# Fitting a helical minibinder to a sulfur carrier protein

Our starting design is a 66-residue minibinder that lays two helices against its target, the molybdopterin synthase sulfur carrier subunit from Planctomycetes bacterium RBG_16_64_10.

Target sequence: MPIVRLPRHLIHQIAAPSECRAAGVTVAEVLADLERQFPGVRDYVVDDRGVMRQYVNIFIGQQWVQDRIGLSDPVAETDEIMVMQALSGG

Starting binder: NEDEGYEVSESEVRLLARVIRHYERKLRASSSRASLRKIRRELRRARRLHRQYARAYERQERRRRQ

Co-folded model of the target and the binder:
Amino acid sequence: MPIVRLPRHLIHQIAAPSECRAAGVTVAEVLADLERQFPGVRDYVVDDRGVMRQYVNIFIGQQWVQDRIGLSDPVAETDEIMVMQALSGG
Amino acid sequence: NEDEGYEVSESEVRLLARVIRHYERKLRASSSRASLRKIRRELRRARRLHRQYARAYERQERRRRQ
Repeated sequence: MPIVRLPRHLIHQIAAPSECRAAGVTVAEVLADLERQFPGVRDYVVDDRGVMRQYVNIFIGQQWVQDRIGLSDPVAETDEIMVMQALSGG
Repeated sequence: NEDEGYEVSESEVRLLARVIRHYERKLRASSSRASLRKIRRELRRARRLHRQYARAYERQERRRRQ
């Protein structure tokens, strides 16, 4: 299962670890599995339409997630996923 | 707004440095004008985000030293 690293802001808002494993072969599936494990994660990442929030960034390895609407980017079992938030104030 | 209390990790700053290097390598390897424009755009985005995170991390370290 891919390793997912979560931002400190999210960890402080909900009971989630800084690092965990999640199942899925797309970003959308990984996010659904994260939500099952740690309720509240999905709302942090996407809005009520399921679209990735403008201030959220996701990296698969060293690449930006490309499909912010459908989150259809493929995820391999050996991938590392980093969820990051743009910092406000600038 | 909780941004003044937001902590960044050294691993986040390091990832962004790796992202920058990744796109720099892609830029050198690309021969297509369309690909070059996209790679440059992604590189600029990564550099901008890295600066934000690096500055935030330095502020955290200064607070700890005081």

Helix 1 rests L15, L16 and V19 on a hydrophobic patch formed by the target's F59, M82 and M84. Helix 2 gathers E42, R45, A46 and L49 around the target's W64, while the binder's opening loop reaches target R8 and L87.

Every structure and binding effect here comes from computation, not experiment. Each mutant is compared with the template, the best design so far.

## Around the target's W64 and F59

Problem: What happens to affinity when D3Y/V8I/Y23L is introduced into the binder?

Solution: Predicted affinity holds steady, and the template stays. L23 only grazes target W64, giving up tyrosine's hydrogen bond to that residue's backbone and its packing on target Q63. Binder E42 also loses its backbone hydrogen bond to W64, so these bonds appear dispensable here.

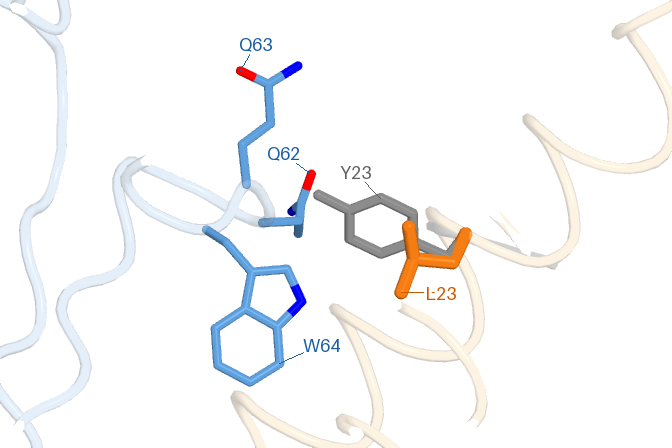
Y23L beside target Q62, Q63 and W64, with the old side chain gray, the new one orange and target residues blue. Here and below, any dashes link polar atoms that lie close in one sampled model; the text goes by what most predictions agree on, which may be fewer bonds.

Problem: Does binding survive D3G/R18F/L49T intact?

Solution: No, it is predicted to weaken sharply. L49 packs against target N57, F59 and W64, whereas the shorter, more polar threonine scarcely reaches W64. Binder positions 3 and 18 make little or no contact, so L49T is the likeliest cause, though it is not tested alone.

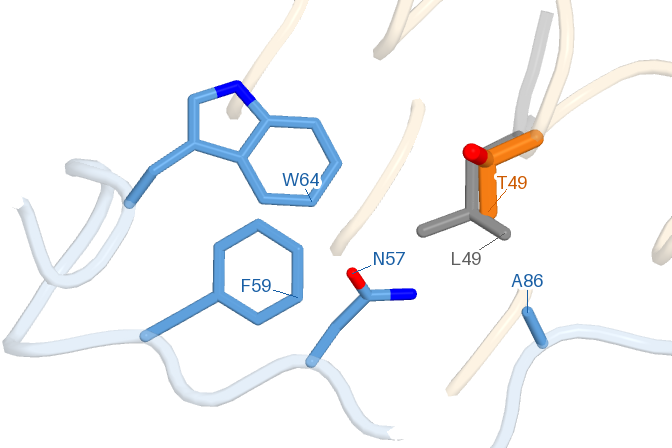
L49T with target N57, F59, W64 and A86.

Problem: Is A46L likely to strengthen binding?

Solution: No, it is expected to weaken it. Leucine reaches target F59 as well as W64, but W64 loses its packing with binder L49 and its hydrogen bond to the backbone of binder E42. The added bulk may crowd out its neighbors.

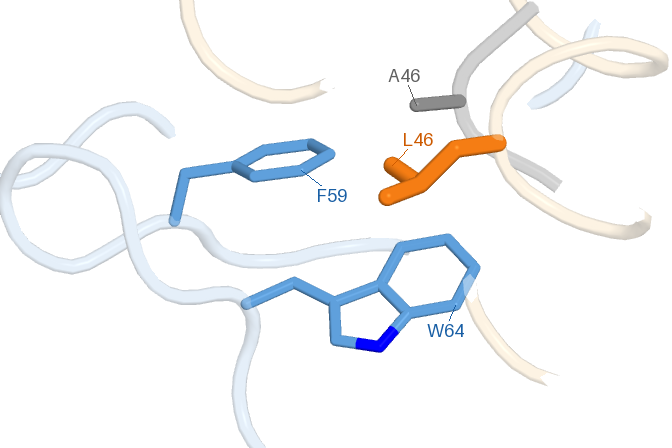
A46L with target F59 and W64.

Problem: What happens to affinity with Y6H/V19A/E42R?

Solution: Computed affinity holds steady, so none of these is kept. H6 still touches target L87, and A19 retains target F59 while losing Q62. Despite the charge reversal, R42 preserves the packing and backbone hydrogen bond with target W64, suggesting that this position need not be acidic.

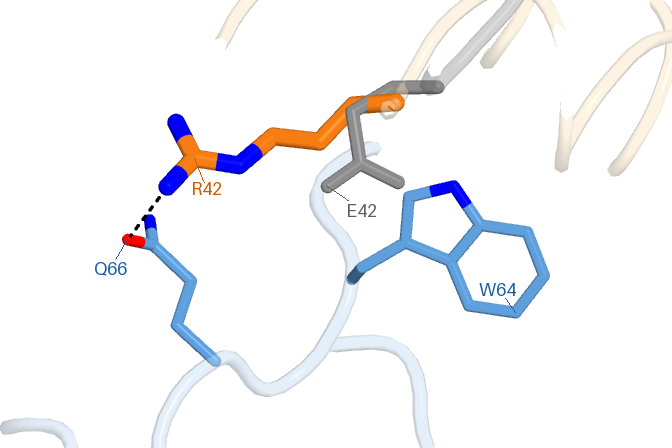
E42R with target W64 and Q66.

## Along the two helices and the opening loop

Problem: Does binding survive E12Q intact?

Solution: Yes, predicted binding is intact, and the template is unchanged. Glutamine stays against target M84 but lets go of M82. Neither that contact nor the negative charge seems essential.

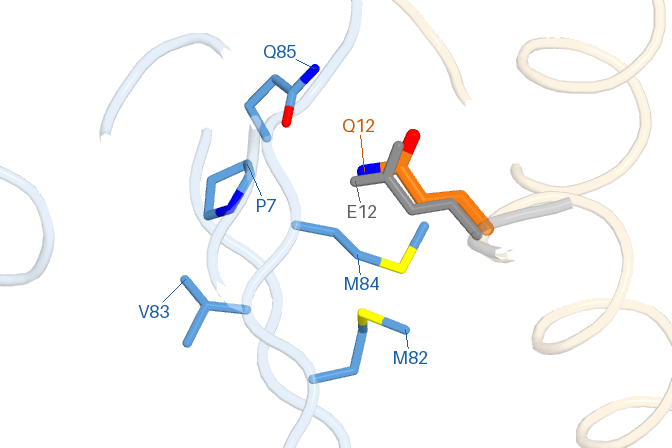
E12Q with target P7, M82, V83, M84 and Q85.

Problem: Is R45M likely to strengthen binding?

Solution: Yes, modelled binding improves, and this mutant becomes the template. Arginine packs on target W64 but puts its positive charge near target R68. Methionine keeps the packing with a neutral, flexible chain, which plausibly relieves the repulsion. Binder Y6 also gains contact with target Q85.

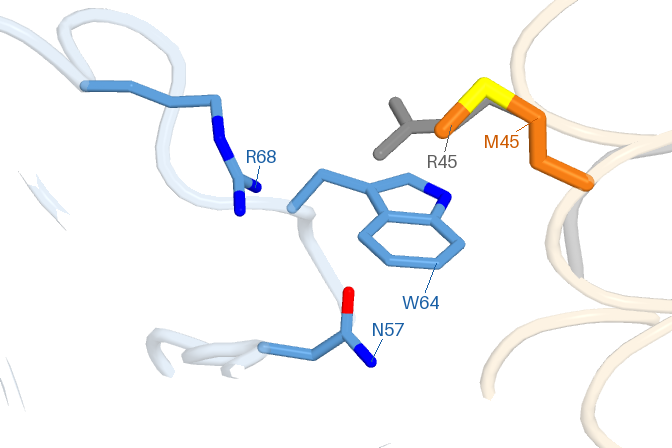
R45M with target N57, W64 and R68.

Problem: What happens to affinity when E7L/L15A/V19A is introduced?

Solution: Predicted affinity falls steeply. L7 cannot form glutamate's salt bridge with target R8, A15 no longer reaches target F59, and A19 loses target Q62. Binder Y6 also comes away from target H9, Q85 and L87. V19A is tolerated in an earlier mutant, which points toward the other mutations or the accumulated losses.

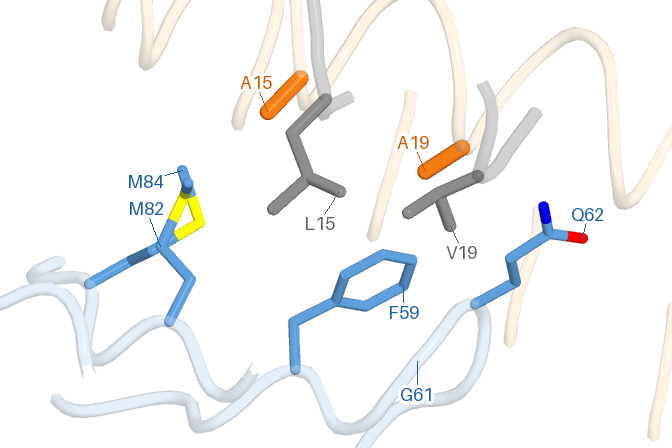
L15A/V19A with target F59, G61, Q62, M82 and M84.

Problem: Does binding survive M45F intact?

Solution: No, computed binding is far weaker. Both side chains lie against target W64, so the contacts do not explain the drop. Perhaps a rigid ring fits this spot less easily than methionine does.

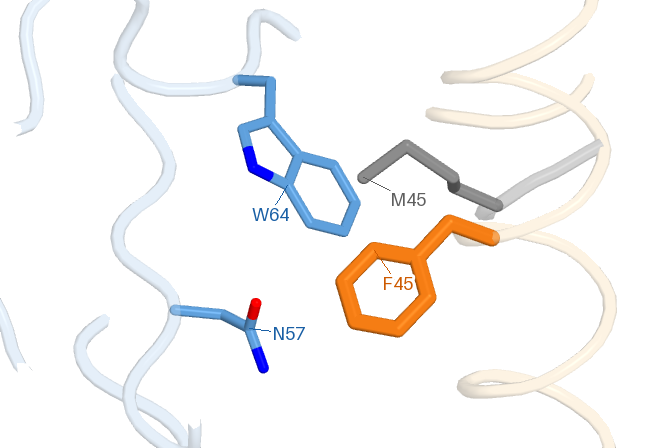
M45F with target N57 and W64.

Problem: Is E7Y likely to strengthen binding?

Solution: No, it is predicted to be neutral, and E7 stays. Tyrosine trades the salt bridge with target R8 for packing against it. Aromatic rings often pair well with arginine, which may offset the loss.

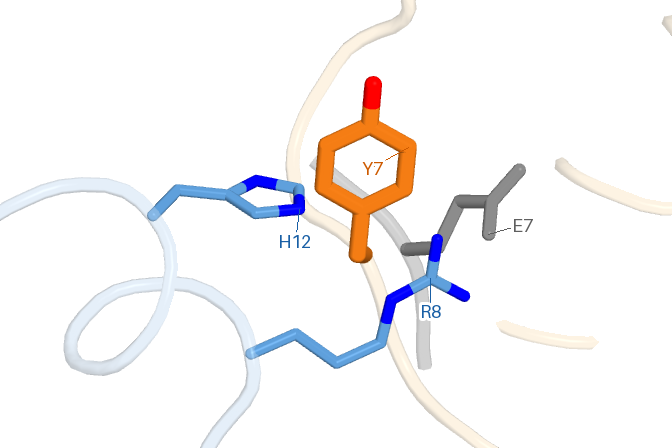
E7Y with target R8 and H12.

## Across the target's strands

Problem: What happens to affinity with L16F/E42M/Q52N?

Solution: Modelled affinity drops a long way. F16 touches target F59 and M84, just as leucine does. M42 still rests on target W64 but loses the hydrogen bonds to W64 and Q66, and N52 loses glutamine's bond to the backbone of target G90. Crowding and lost polar contacts could both contribute, and this mutant cannot separate them.

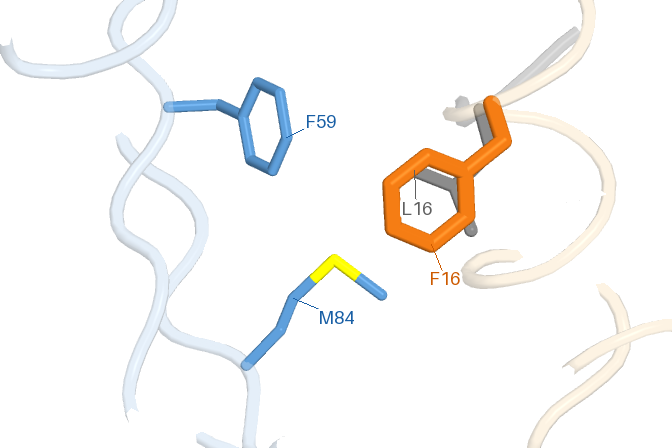
L16F with target F59 and M84.

Problem: Does binding survive E12Q/L15F/L49Y intact?

Solution: Yes, and it is predicted to improve, so all three mutations join M45 in the template. F15 covers target M84 in addition to F59 and M82. Y49 gives up target F59 but keeps N57 and W64, reaches Q85 and hydrogen-bonds to N57. Since E12Q alone is neutral earlier, the aromatic residues probably supply the gain, although neither is isolated.

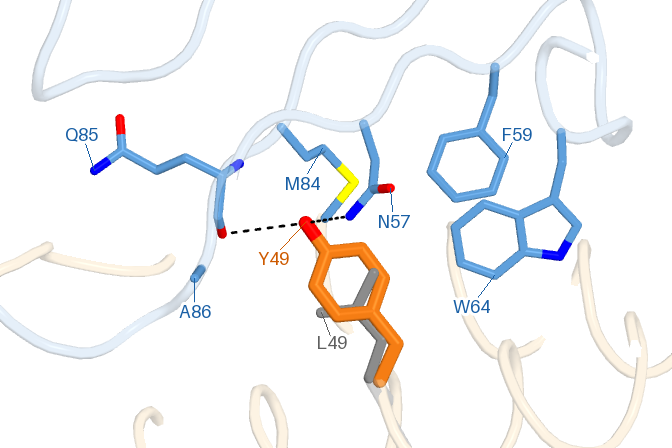
L49Y with target N57, F59, W64, M84, Q85 and A86.

Problem: Is V19L/E42D/Y49V likely to strengthen binding?

Solution: No, it is expected to weaken it greatly. V49 only brushes target N57 and W64 and has no hydroxyl to bond with. The shorter D42 loses the hydrogen bonds to target W64 and Q66, while L19 keeps valine's partners. The result echoes the mutant containing L49T, hinting that short, branched side chains underfill position 49, though the other mutations may share the blame.

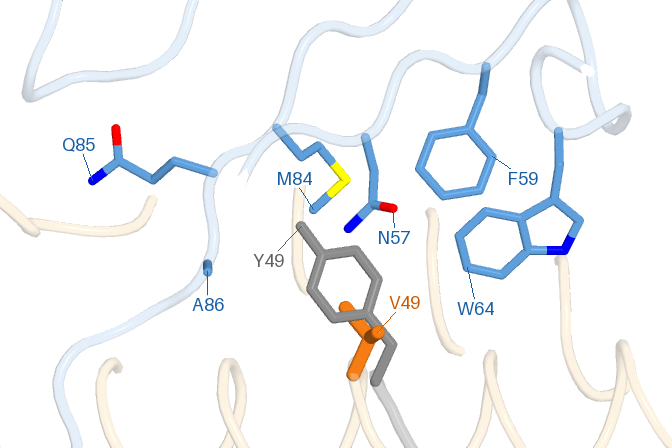
Y49V with target N57, F59, W64, M84, Q85 and A86.

## The binder's loops and helix 2

Problem: What happens to affinity when S32G is introduced?

Solution: Predicted affinity holds steady, and serine stays. Neither residue makes lasting contact with the target from this loop. Binder A46 slips off target W64, apparently at little cost.

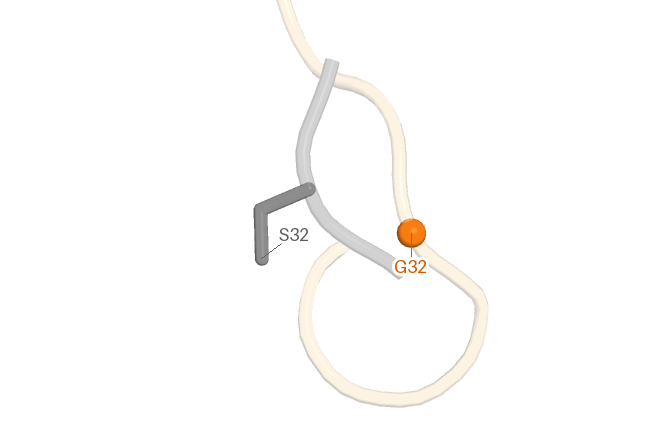
S32G, with no target residue near enough to draw.

Problem: Does binding survive L36K intact?

Solution: Yes, computed binding is about the same, and the template keeps leucine. This helix 2 position does not engage the target with either side chain, which probably explains why the added charge matters little.

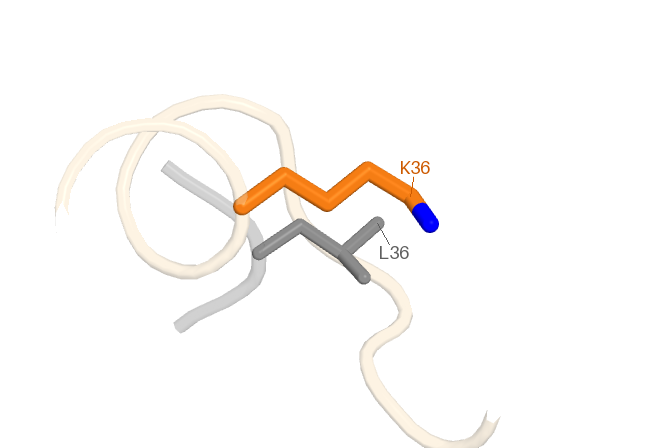
L36K, with no target residue close enough to show.

Problem: Is D3H likely to strengthen binding?

Solution: No, the prediction is neutral, and the mutation is not kept. Neither aspartate nor histidine finds a steady partner on the target, consistent with the lack of contact for tyrosine and glycine here.

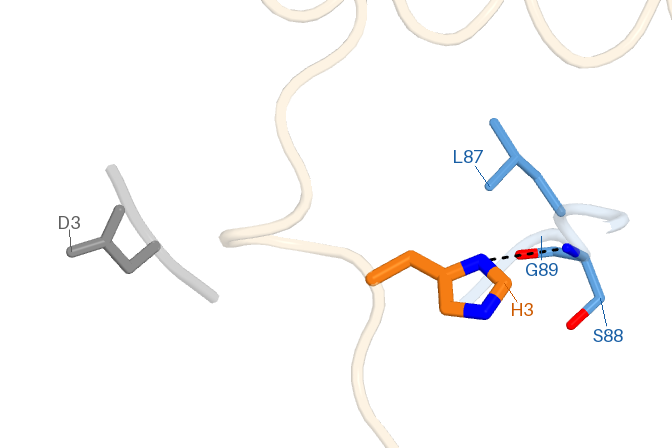
D3H with target L87, S88 and G89, the old binder overlaid on the new pose.

Problem: What happens to affinity with E7K?

Solution: Modelled affinity holds steady, leaving the template as it is. Lysine loses the salt bridge and hardly touches target R8. Together with E7Y, this suggests that the charge pair contributes little, as is common for salt bridges exposed to water.

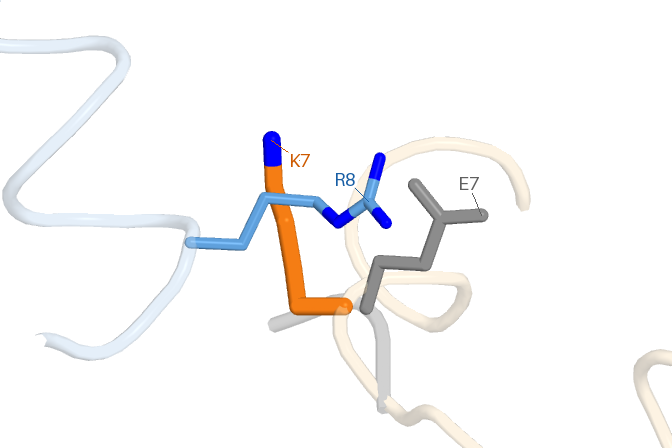
E7K with target R8.

Problem: Does binding survive N1D/D3Y/R48E intact?

Solution: Yes, it is predicted to remain intact, and the template again stays. None of these positions holds a stable contact with the target before or after mutation, which may be why their charges can change so freely.

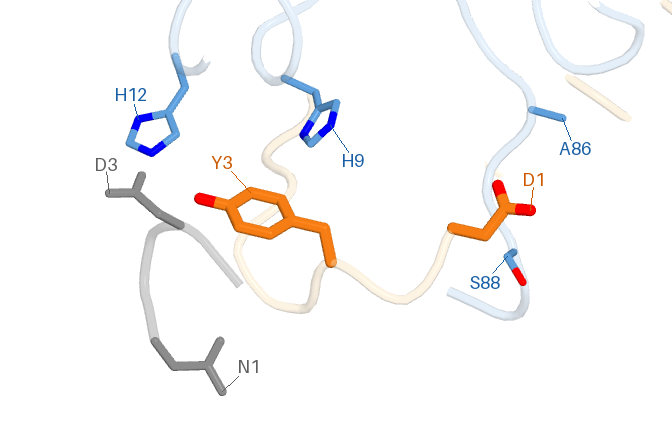
N1D/D3Y with target H9, H12, A86 and S88, the old binder overlaid on the new pose.

## The whole interface

The best design carries E12Q/L15F/R45M/L49Y. It is predicted to bind far better than the starting design, and its interface is modelled with confidence.

Final binder: NEDEGYEVSESQVRFLARVIRHYERKLRASSSRASLRKIRRELRMARRYHRQYARAYERQERRRRQ

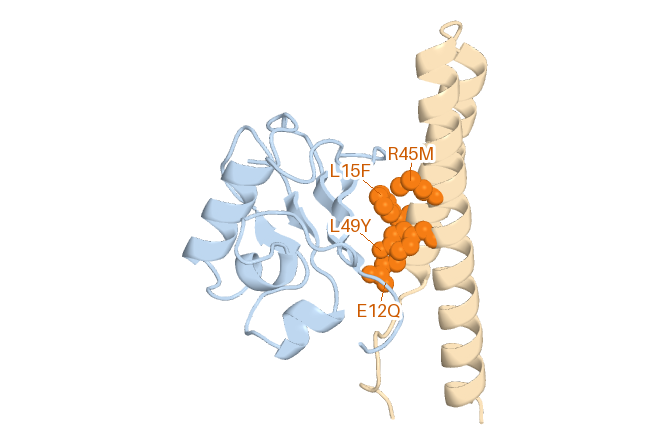
The final complex, with the target pale blue, the binder pale orange and side chains that differ from the start as orange spheres.

The predictions favor a binder that covers the target's F59, M82 and M84 with hydrophobic side chains, here F15 and L16. At binder position 49 they favor a large residue that spans target N57 and W64, and tyrosine offers both packing and a hydrogen bond. Beside W64, the preference is for flexible, uncharged methionine at binder position 45 and small alanine at 46. These last two choices have the cleanest support, because single mutations test them.

Binder position 42 appears to accept a long polar side chain of either charge, while positions 3, 7, 32 and 36 look permissive. Binder Y53 packs against target M84 and L87 and bonds to the backbone of Q85, but its importance is untested.

The predictions argue against arginine or phenylalanine at binder position 45 and leucine at 46. With less certainty, since the evidence comes from combined mutations, they also disfavor methionine or aspartate at 42 and small side chains at 15 and 49.